The binder covers a patch of strands and loops on HybG, a hydrogenase expression factor from Clostridium. This surface mixes nonpolar side chains, including a phenylalanine, a leucine and an isoleucine, with histidines, charged residues and a short alanine-glycine loop.

The target sequence is: MCLAVPGEVLKISDCRGVVKVGNLKREVFMHLVPEVKIGQYVLIHAGCAIEIIDEKAAKETLEILRKLSDD

The starting design, a helical minibinder of 82 residues, is: PSPLERAIARILRREIRRIIDEMIAFAERENVEAPEARRKLEQLKRDLESMSLRMLEKMLKWVRIVRERGEMREYIRVLIAQ

Structure prediction before any mutation:
Amino acid sequence: MCLAVPGEVLKISDCRGVVKVGNLKREVFMHLVPEVKIGQYVLIHAGCAIEIIDEKAAKETLEILRKLSDD
Amino acid sequence: PSPLERAIARILRREIRRIIDEMIAFAERENVEAPEARRKLEQLKRDLESMSLRMLEKMLKWVRIVRERGEMREYIRVLIAQ
């Protein structure tokens, strides 16, 4: 199953970044989204940010994923 | 998907798998956590079967960037840490 997860960009340096996914921080590559800014949300797959997504949509997706993990 | 879209997806998967196999060979040759690297990269190859055409295009662009910039070691370490 291929699952891309949203995360909030906390830090960016040299086409790399740190992204918050729930309570976890993940290092990711930002080469596919060079315009990304700190505070924006991205979809992540296999260590790479694949696109920038809307904050509201990202938060809704994260809440759904959080609820699934509580079950 | 259309017959054309299916044909394009097959081509993209083949090209992505070829580059992933280069990464596996690199990890084994250079001792970059080779058993874990192989496991993660083999899983990534399996994931290709469920990717949309749009996602396959992004993945091909990404793996080509990794190869072109000589960043296989760095990418493998990030992938393993996921």
């Amino acid at each position: 199953m291929c699952l891309a997860v949203p995360g909030e960009v906390l830090k960016i340096s040299d086409c790399r970044g740190v992204v918050k996914v729930g309570n976890l921080k993940r290092e990711v590559f930002m080469h596919l989204v060079p315009e990304v800014k700190i505070g924006q949300y991205v979809l992540i797959h296999a260590g790479c940010a694949i696109e920038i997504i809307d904050e509201k949509a990202a938060k809704e997706t994260l809440e759904i994923l959080r609820k699934l993990s509580d079950d | 998907p259309s017959p054309l879209e299916r044909a394009i997806a097959r081509i993209l998967r083949r090209e992505i798998r070829r580059i992933i196999d280069e990464m596996i060979a690199f990890a084994e040759r250079e001792n970059v956590e080779a058993p874990e690297a192989r496991r993660k990269l083999e899983q990534l190859k399996r994931d290709l079967e469920s990717m949309s055409l749009r996602m396959l295009e992004k993945m091909l662009k990404w793996v080509r960037i990794v190869r072109e910039r000589g960043e296989m070691r760095e990418y493998i370490r990030v992938l393993i840490a996921q």

The binder's third helix lies across target residues F29, H31, L32, C48 and I50 and reaches E51. Its fourth helix meets R16, E27, F29 and the loop at A46, which its second helix also touches. All structures here are computed, and the effect of each replacement is judged from a predicted interface, with nothing measured. Each variant is made from, and compared with, the best design so far, called the template.

Binder residue R54, on the third helix, forms a salt bridge with target E51. Would you expect R54->K to loosen this binder's hold on the target? No, the predicted hold is about the same, and the template stays. K54 only grazes E51. Lysine keeps the positive charge but has a shorter reach, and the result suggests that this salt bridge contributes little.

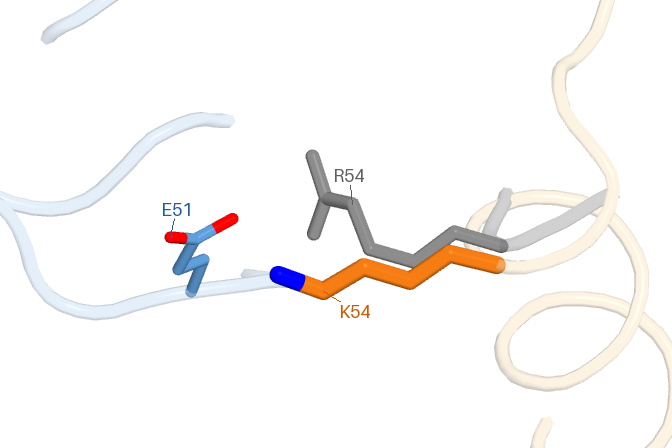
R54->K beside target E51, with the old side chain in gray, the new one in orange and the target residue in blue. In every panel, a dashed line is a polar contact in that particular model; only those that persist from model to model count as bonds in the text.

On the binder's fourth helix, L79 rests against target A46. Is the L79->A variant predicted to be the better binder here? No, it is predicted to be far worse, and leucine stays. The variant cannot be placed on the target with confidence, so its contacts are unknown. A likely explanation is that alanine is too short to fill the space beside the small target residue.

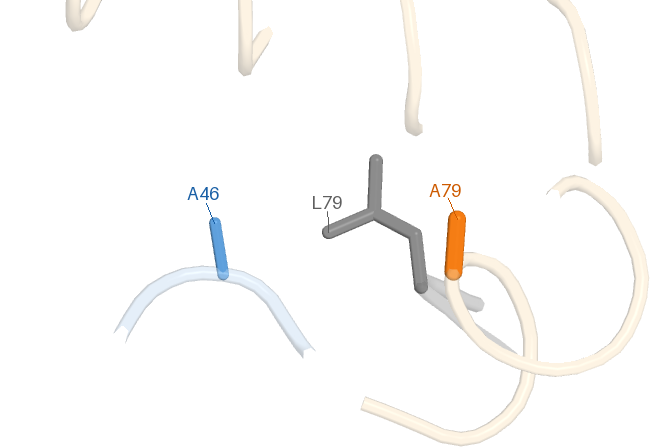
L79->A, shown with target A46.

The binder's Y75, also on the fourth helix, lays its ring against target F29 and forms a hydrogen bond with the backbone of A46. Relative to the template, would Y75->F be expected to raise or lower binding? Lower it, most likely, so tyrosine is retained. No reliable arrangement of the complex emerges. Because phenylalanine differs only in lacking the hydroxyl, the loss probably reflects the hydrogen bond it cannot make.

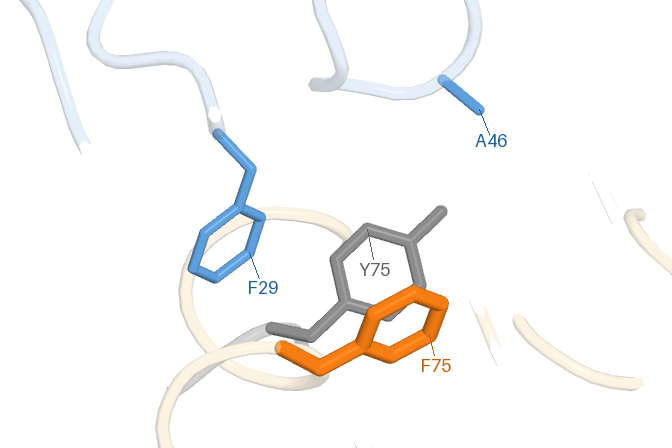
Y75->F, shown with target F29 and A46.

L44 reaches target A46 from the binder's second helix. Would you expect L44->V to loosen the hold? No, the modelled hold is essentially unchanged, and the template keeps leucine. The shorter V44 hardly reaches A46, while binder D47 comes to rest against target H45. Either the leucine contact is minor or the new one makes up for it.

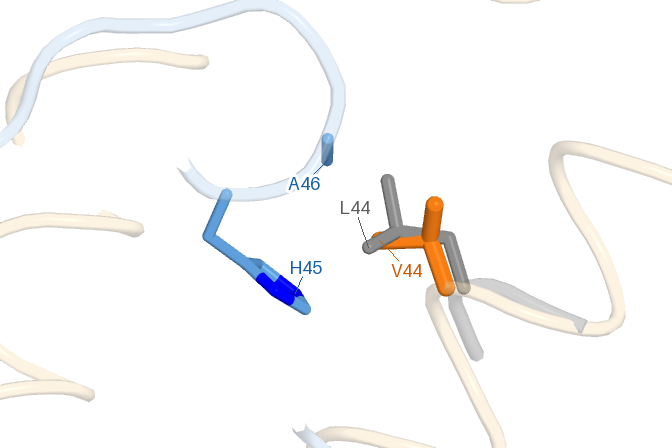
L44->V, shown with target H45 and A46.

Binder L79, which leans on target A46, can also be exchanged for an aromatic residue. Is the L79->F variant predicted to be the better binder? No, it is predicted to be worse and is set aside. F79 still lies against A46, so the contacts alone do not explain the decline. Perhaps a broad, flat ring fits this space less well than a branched chain.

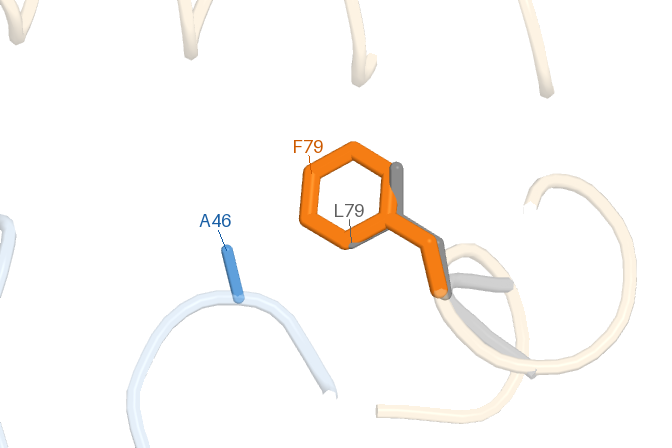
L79->F, shown with target A46.

On the third helix, binder I65 sits against target H31. Would I65->H be expected to raise or lower binding relative to the template? Lower it, most likely, and isoleucine stays. The binder's placement becomes too uncertain to read contacts from. Histidine is more polar and differently shaped, and may offer the target's ring a poorer surface to rest on.

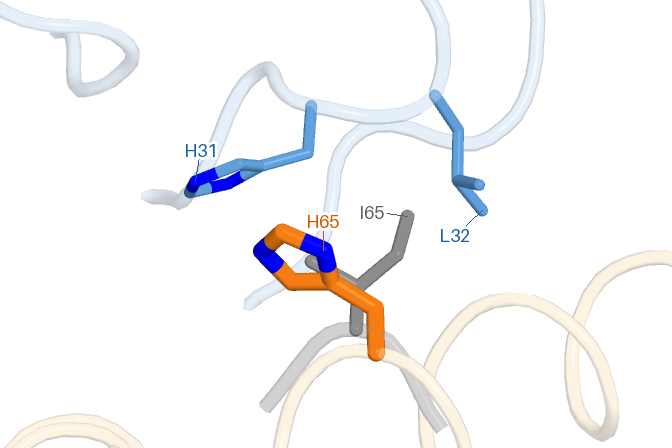
I65->H, shown with target H31 and L32.

Valine is branched and nonpolar, like the binder's L79 that contacts target A46. Would you expect L79->V to loosen the hold? Yes, it is predicted to loosen, and the template is unchanged. V79 only brushes A46, and binder Q82 loses its packing against target G47. With alanine, phenylalanine and valine all falling behind, the position appears to need leucine's length and shape as well as its nonpolar character.

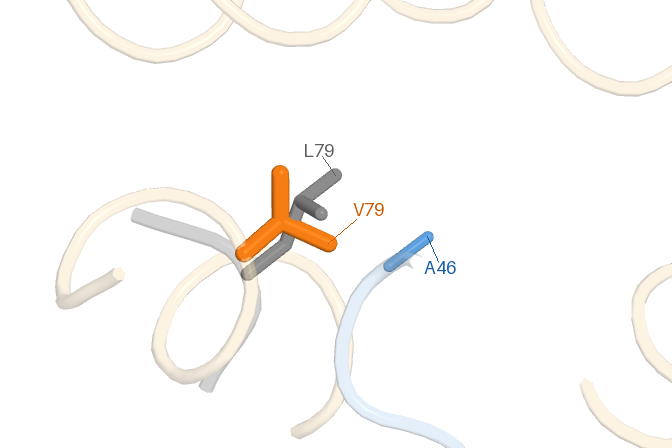
L79->V, shown with target A46.

S50, at the end of the binder's second helix, makes only glancing contact with target M1 and C2. Is the S50->E variant predicted to be the better binder? No, it is predicted to be comparable, so serine remains. The longer glutamate does settle against M1, but a contact with the tip of a chain, which is often mobile, may be worth little.

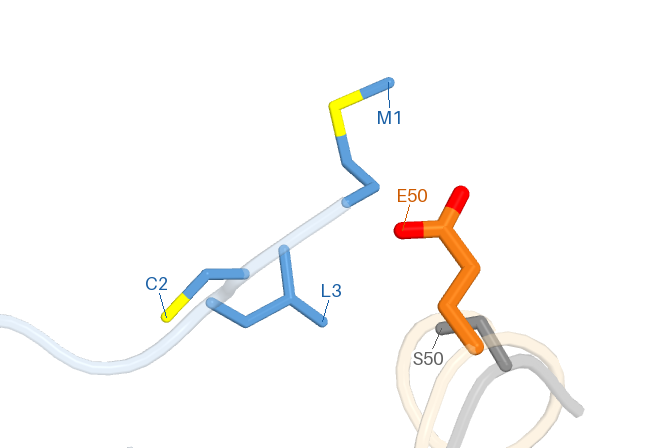
S50->E, shown with target M1, C2 and L3.

Near the start of the fourth helix, binder E71 forms a hydrogen bond with target H31. Would E71->P be expected to raise or lower binding? Neither; it would likely leave binding unchanged, and it is not carried forward. P71 has no lasting contact with the target, and binder R69 stops packing against H31. Both lost contacts seem dispensable here, and proline is generally easier to accommodate in a helix's first turn than in its middle.

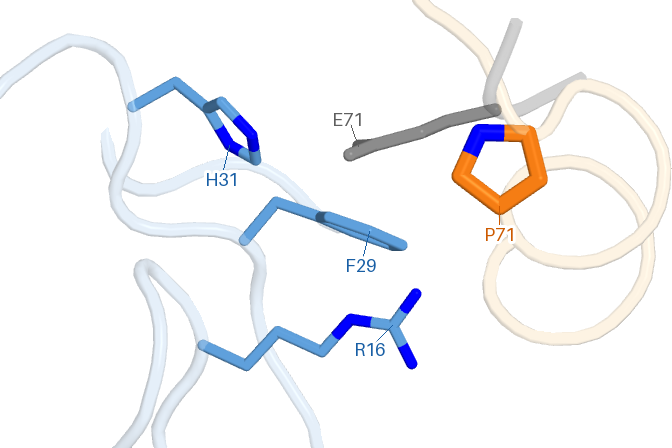
E71->P, shown with target R16, F29 and H31.

Binder R54 pairs its positive charge with target E51. Would you expect R54->Y to loosen the hold? No, the computed hold is much the same, and arginine stays. Y54 lies against E51 and forms a hydrogen bond with it, while binder K58 loses its hydrogen bond to the backbone of target I50. Since both lysine and tyrosine are tolerated, a salt bridge from position 54 looks optional.

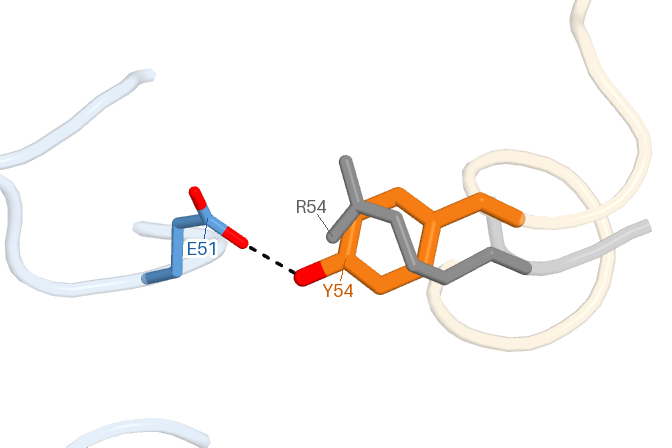
R54->Y, shown with target E51.

At the end of the third helix, binder R69 both presses against target H31 and forms a hydrogen bond with it. Is the R69->N variant predicted to be the better binder here? Yes, it is predicted to be better, and it becomes the template. N69 scarcely meets H31, and binder L44 no longer packs against target A46, so the contacts do not explain the gain. Asparagine often suits the ends of helices and may help the binder's own shape here.

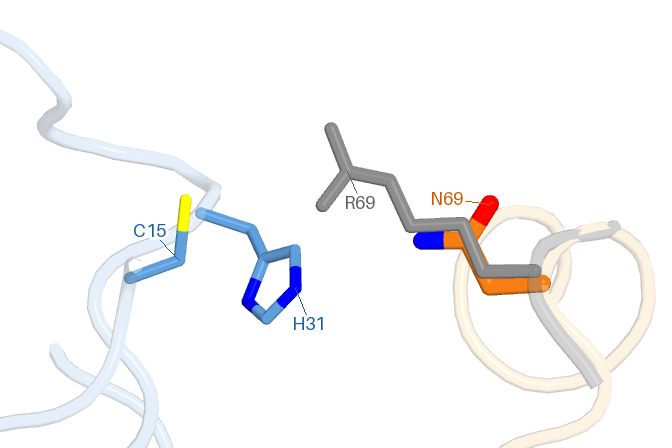
R69->N, shown with target C15 and H31.

Q43, on the binder's second helix, has no consistent contact with the target. Relative to the template, which now carries N69, would Q43->E be expected to raise or lower binding? Neither; predicted binding is about level, and glutamine stays. E43 just skims target M1, probably too lightly for the added charge to matter.

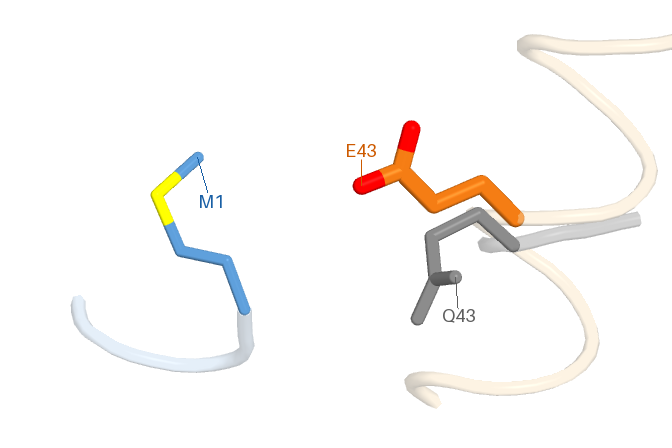
Q43->E, shown with target M1.

I8 lies on the binder's first helix and makes no sustained contact with the target. Would you expect I8->R to loosen the hold? No, it is predicted to tighten it, and R8 joins N69 in the template. The arginine also stays clear of the target, so no direct contact accounts for the result. A charged side chain that favors helices might suit the binder's fold, though that is only a guess.

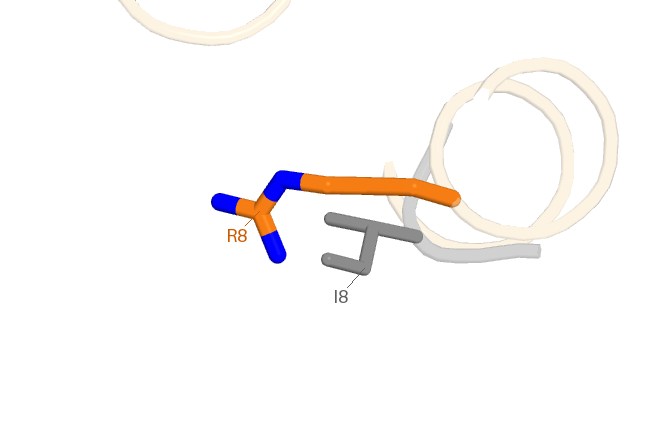
I8->R, with no target residue close enough to be drawn.

In this template, K58 on the binder's third helix forms a hydrogen bond with the backbone of target I50 and a salt bridge with E51. Is the K58->I variant predicted to be the better binder? No, it is predicted to be comparable, and lysine is kept. I58 gives up these polar interactions and nestles against I50. Nonpolar packing may roughly repay what is lost.

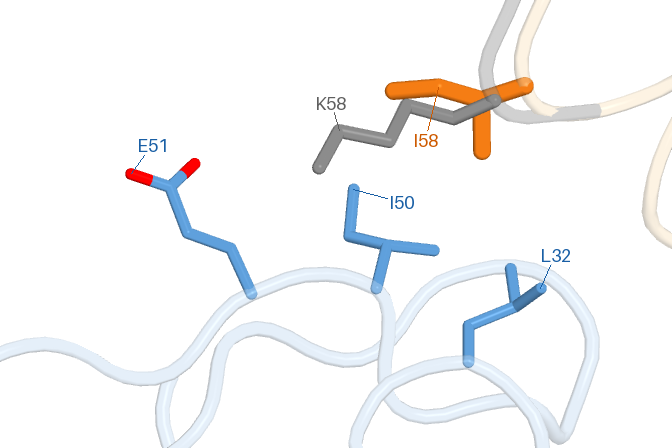
K58->I, shown with target L32, I50 and E51.

One turn along the same helix, binder K61 lies against target L32. Would K61->I be expected to raise or lower binding? Neither; binding would likely be unchanged, so the template keeps lysine. I61 also rests on L32. The hydrocarbon stretch of lysine presumably already supplies the nonpolar surface this contact needs.

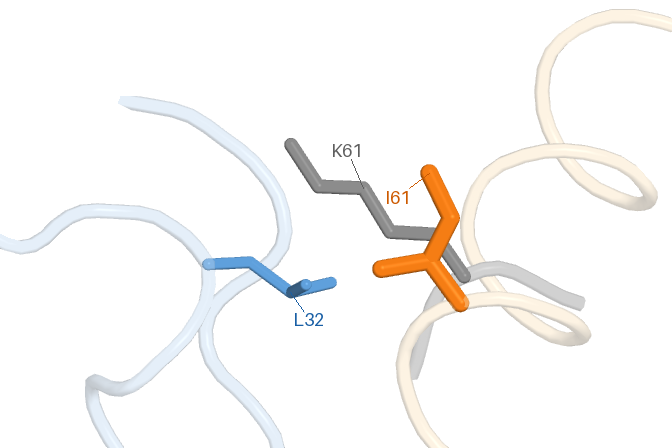
K61->I, shown with target L32.

The binder's W62, on the third helix, sits among target F29, H31, L32 and C48. Would you expect W62->F to loosen the hold? No, it is predicted to tighten it greatly, and F62 enters the template. Phenylalanine keeps the same neighbors. Elsewhere, binder D47 gains packing and a hydrogen bond with target H45, binder E71 comes against target F29, and binder M51 loses its packing with H45. The smaller ring may fit this largely nonpolar site better and let the surrounding helices settle more favorably.

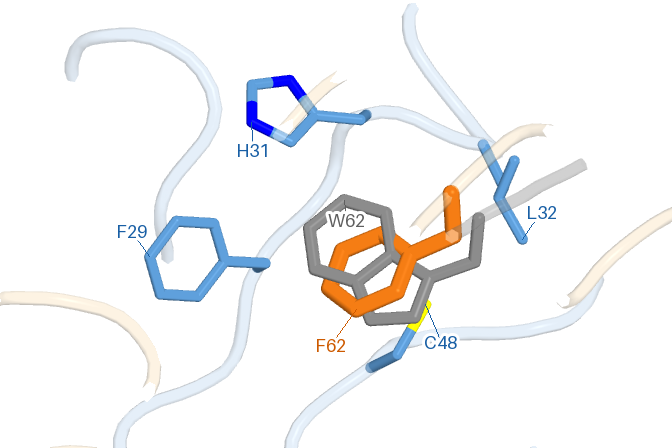
W62->F, shown with target F29, H31, L32 and C48.

The best design overall carries I8->R + W62->F + R69->N and is predicted to bind far better than the starting design.

Its sequence is: PSPLERARARILRREIRRIIDEMIAFAERENVEAPEARRKLEQLKRDLESMSLRMLEKMLKFVRIVRENGEMREYIRVLIAQ

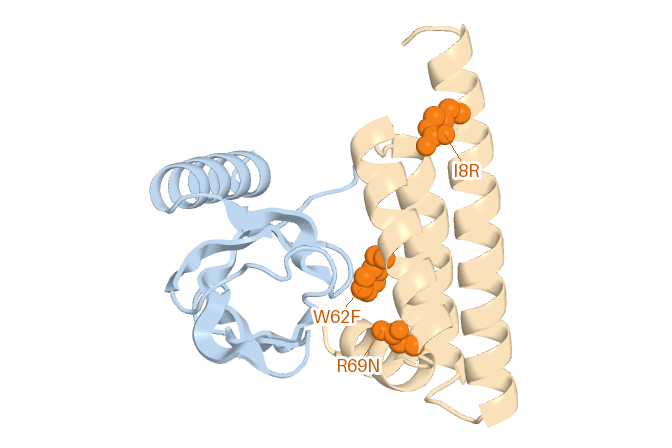
The whole final complex, with the target in pale blue, the binder in pale orange and the side chains that differ from the start as orange spheres.

The predictions favor a binder that fits closely against two neighboring parts of this target. One is the cluster of target F29, H31, L32 and C48. There, binder position 62 does much better with phenylalanine than with tryptophan, and position 65 does better with nonpolar isoleucine than with histidine. The other is the target loop at A46. Binder position 75 favors tyrosine, whose ring meets target F29 and whose hydroxyl can bond to the loop's backbone, and position 79 favors leucine. The changes to avoid are removing that hydroxyl, placing histidine at 65, and making 79 either shorter or aromatic.

Around this core, the predictions tolerate the replacements tried at binder positions 43, 44, 50, 54, 58, 61 and 71, even where a salt bridge or hydrogen bond disappears. They also favor asparagine at 69 and arginine at 8, although these make little or no contact with the target. On this surface, predicted binding appears to reward the right size and shape in the central side chains more than added contacts at the edges.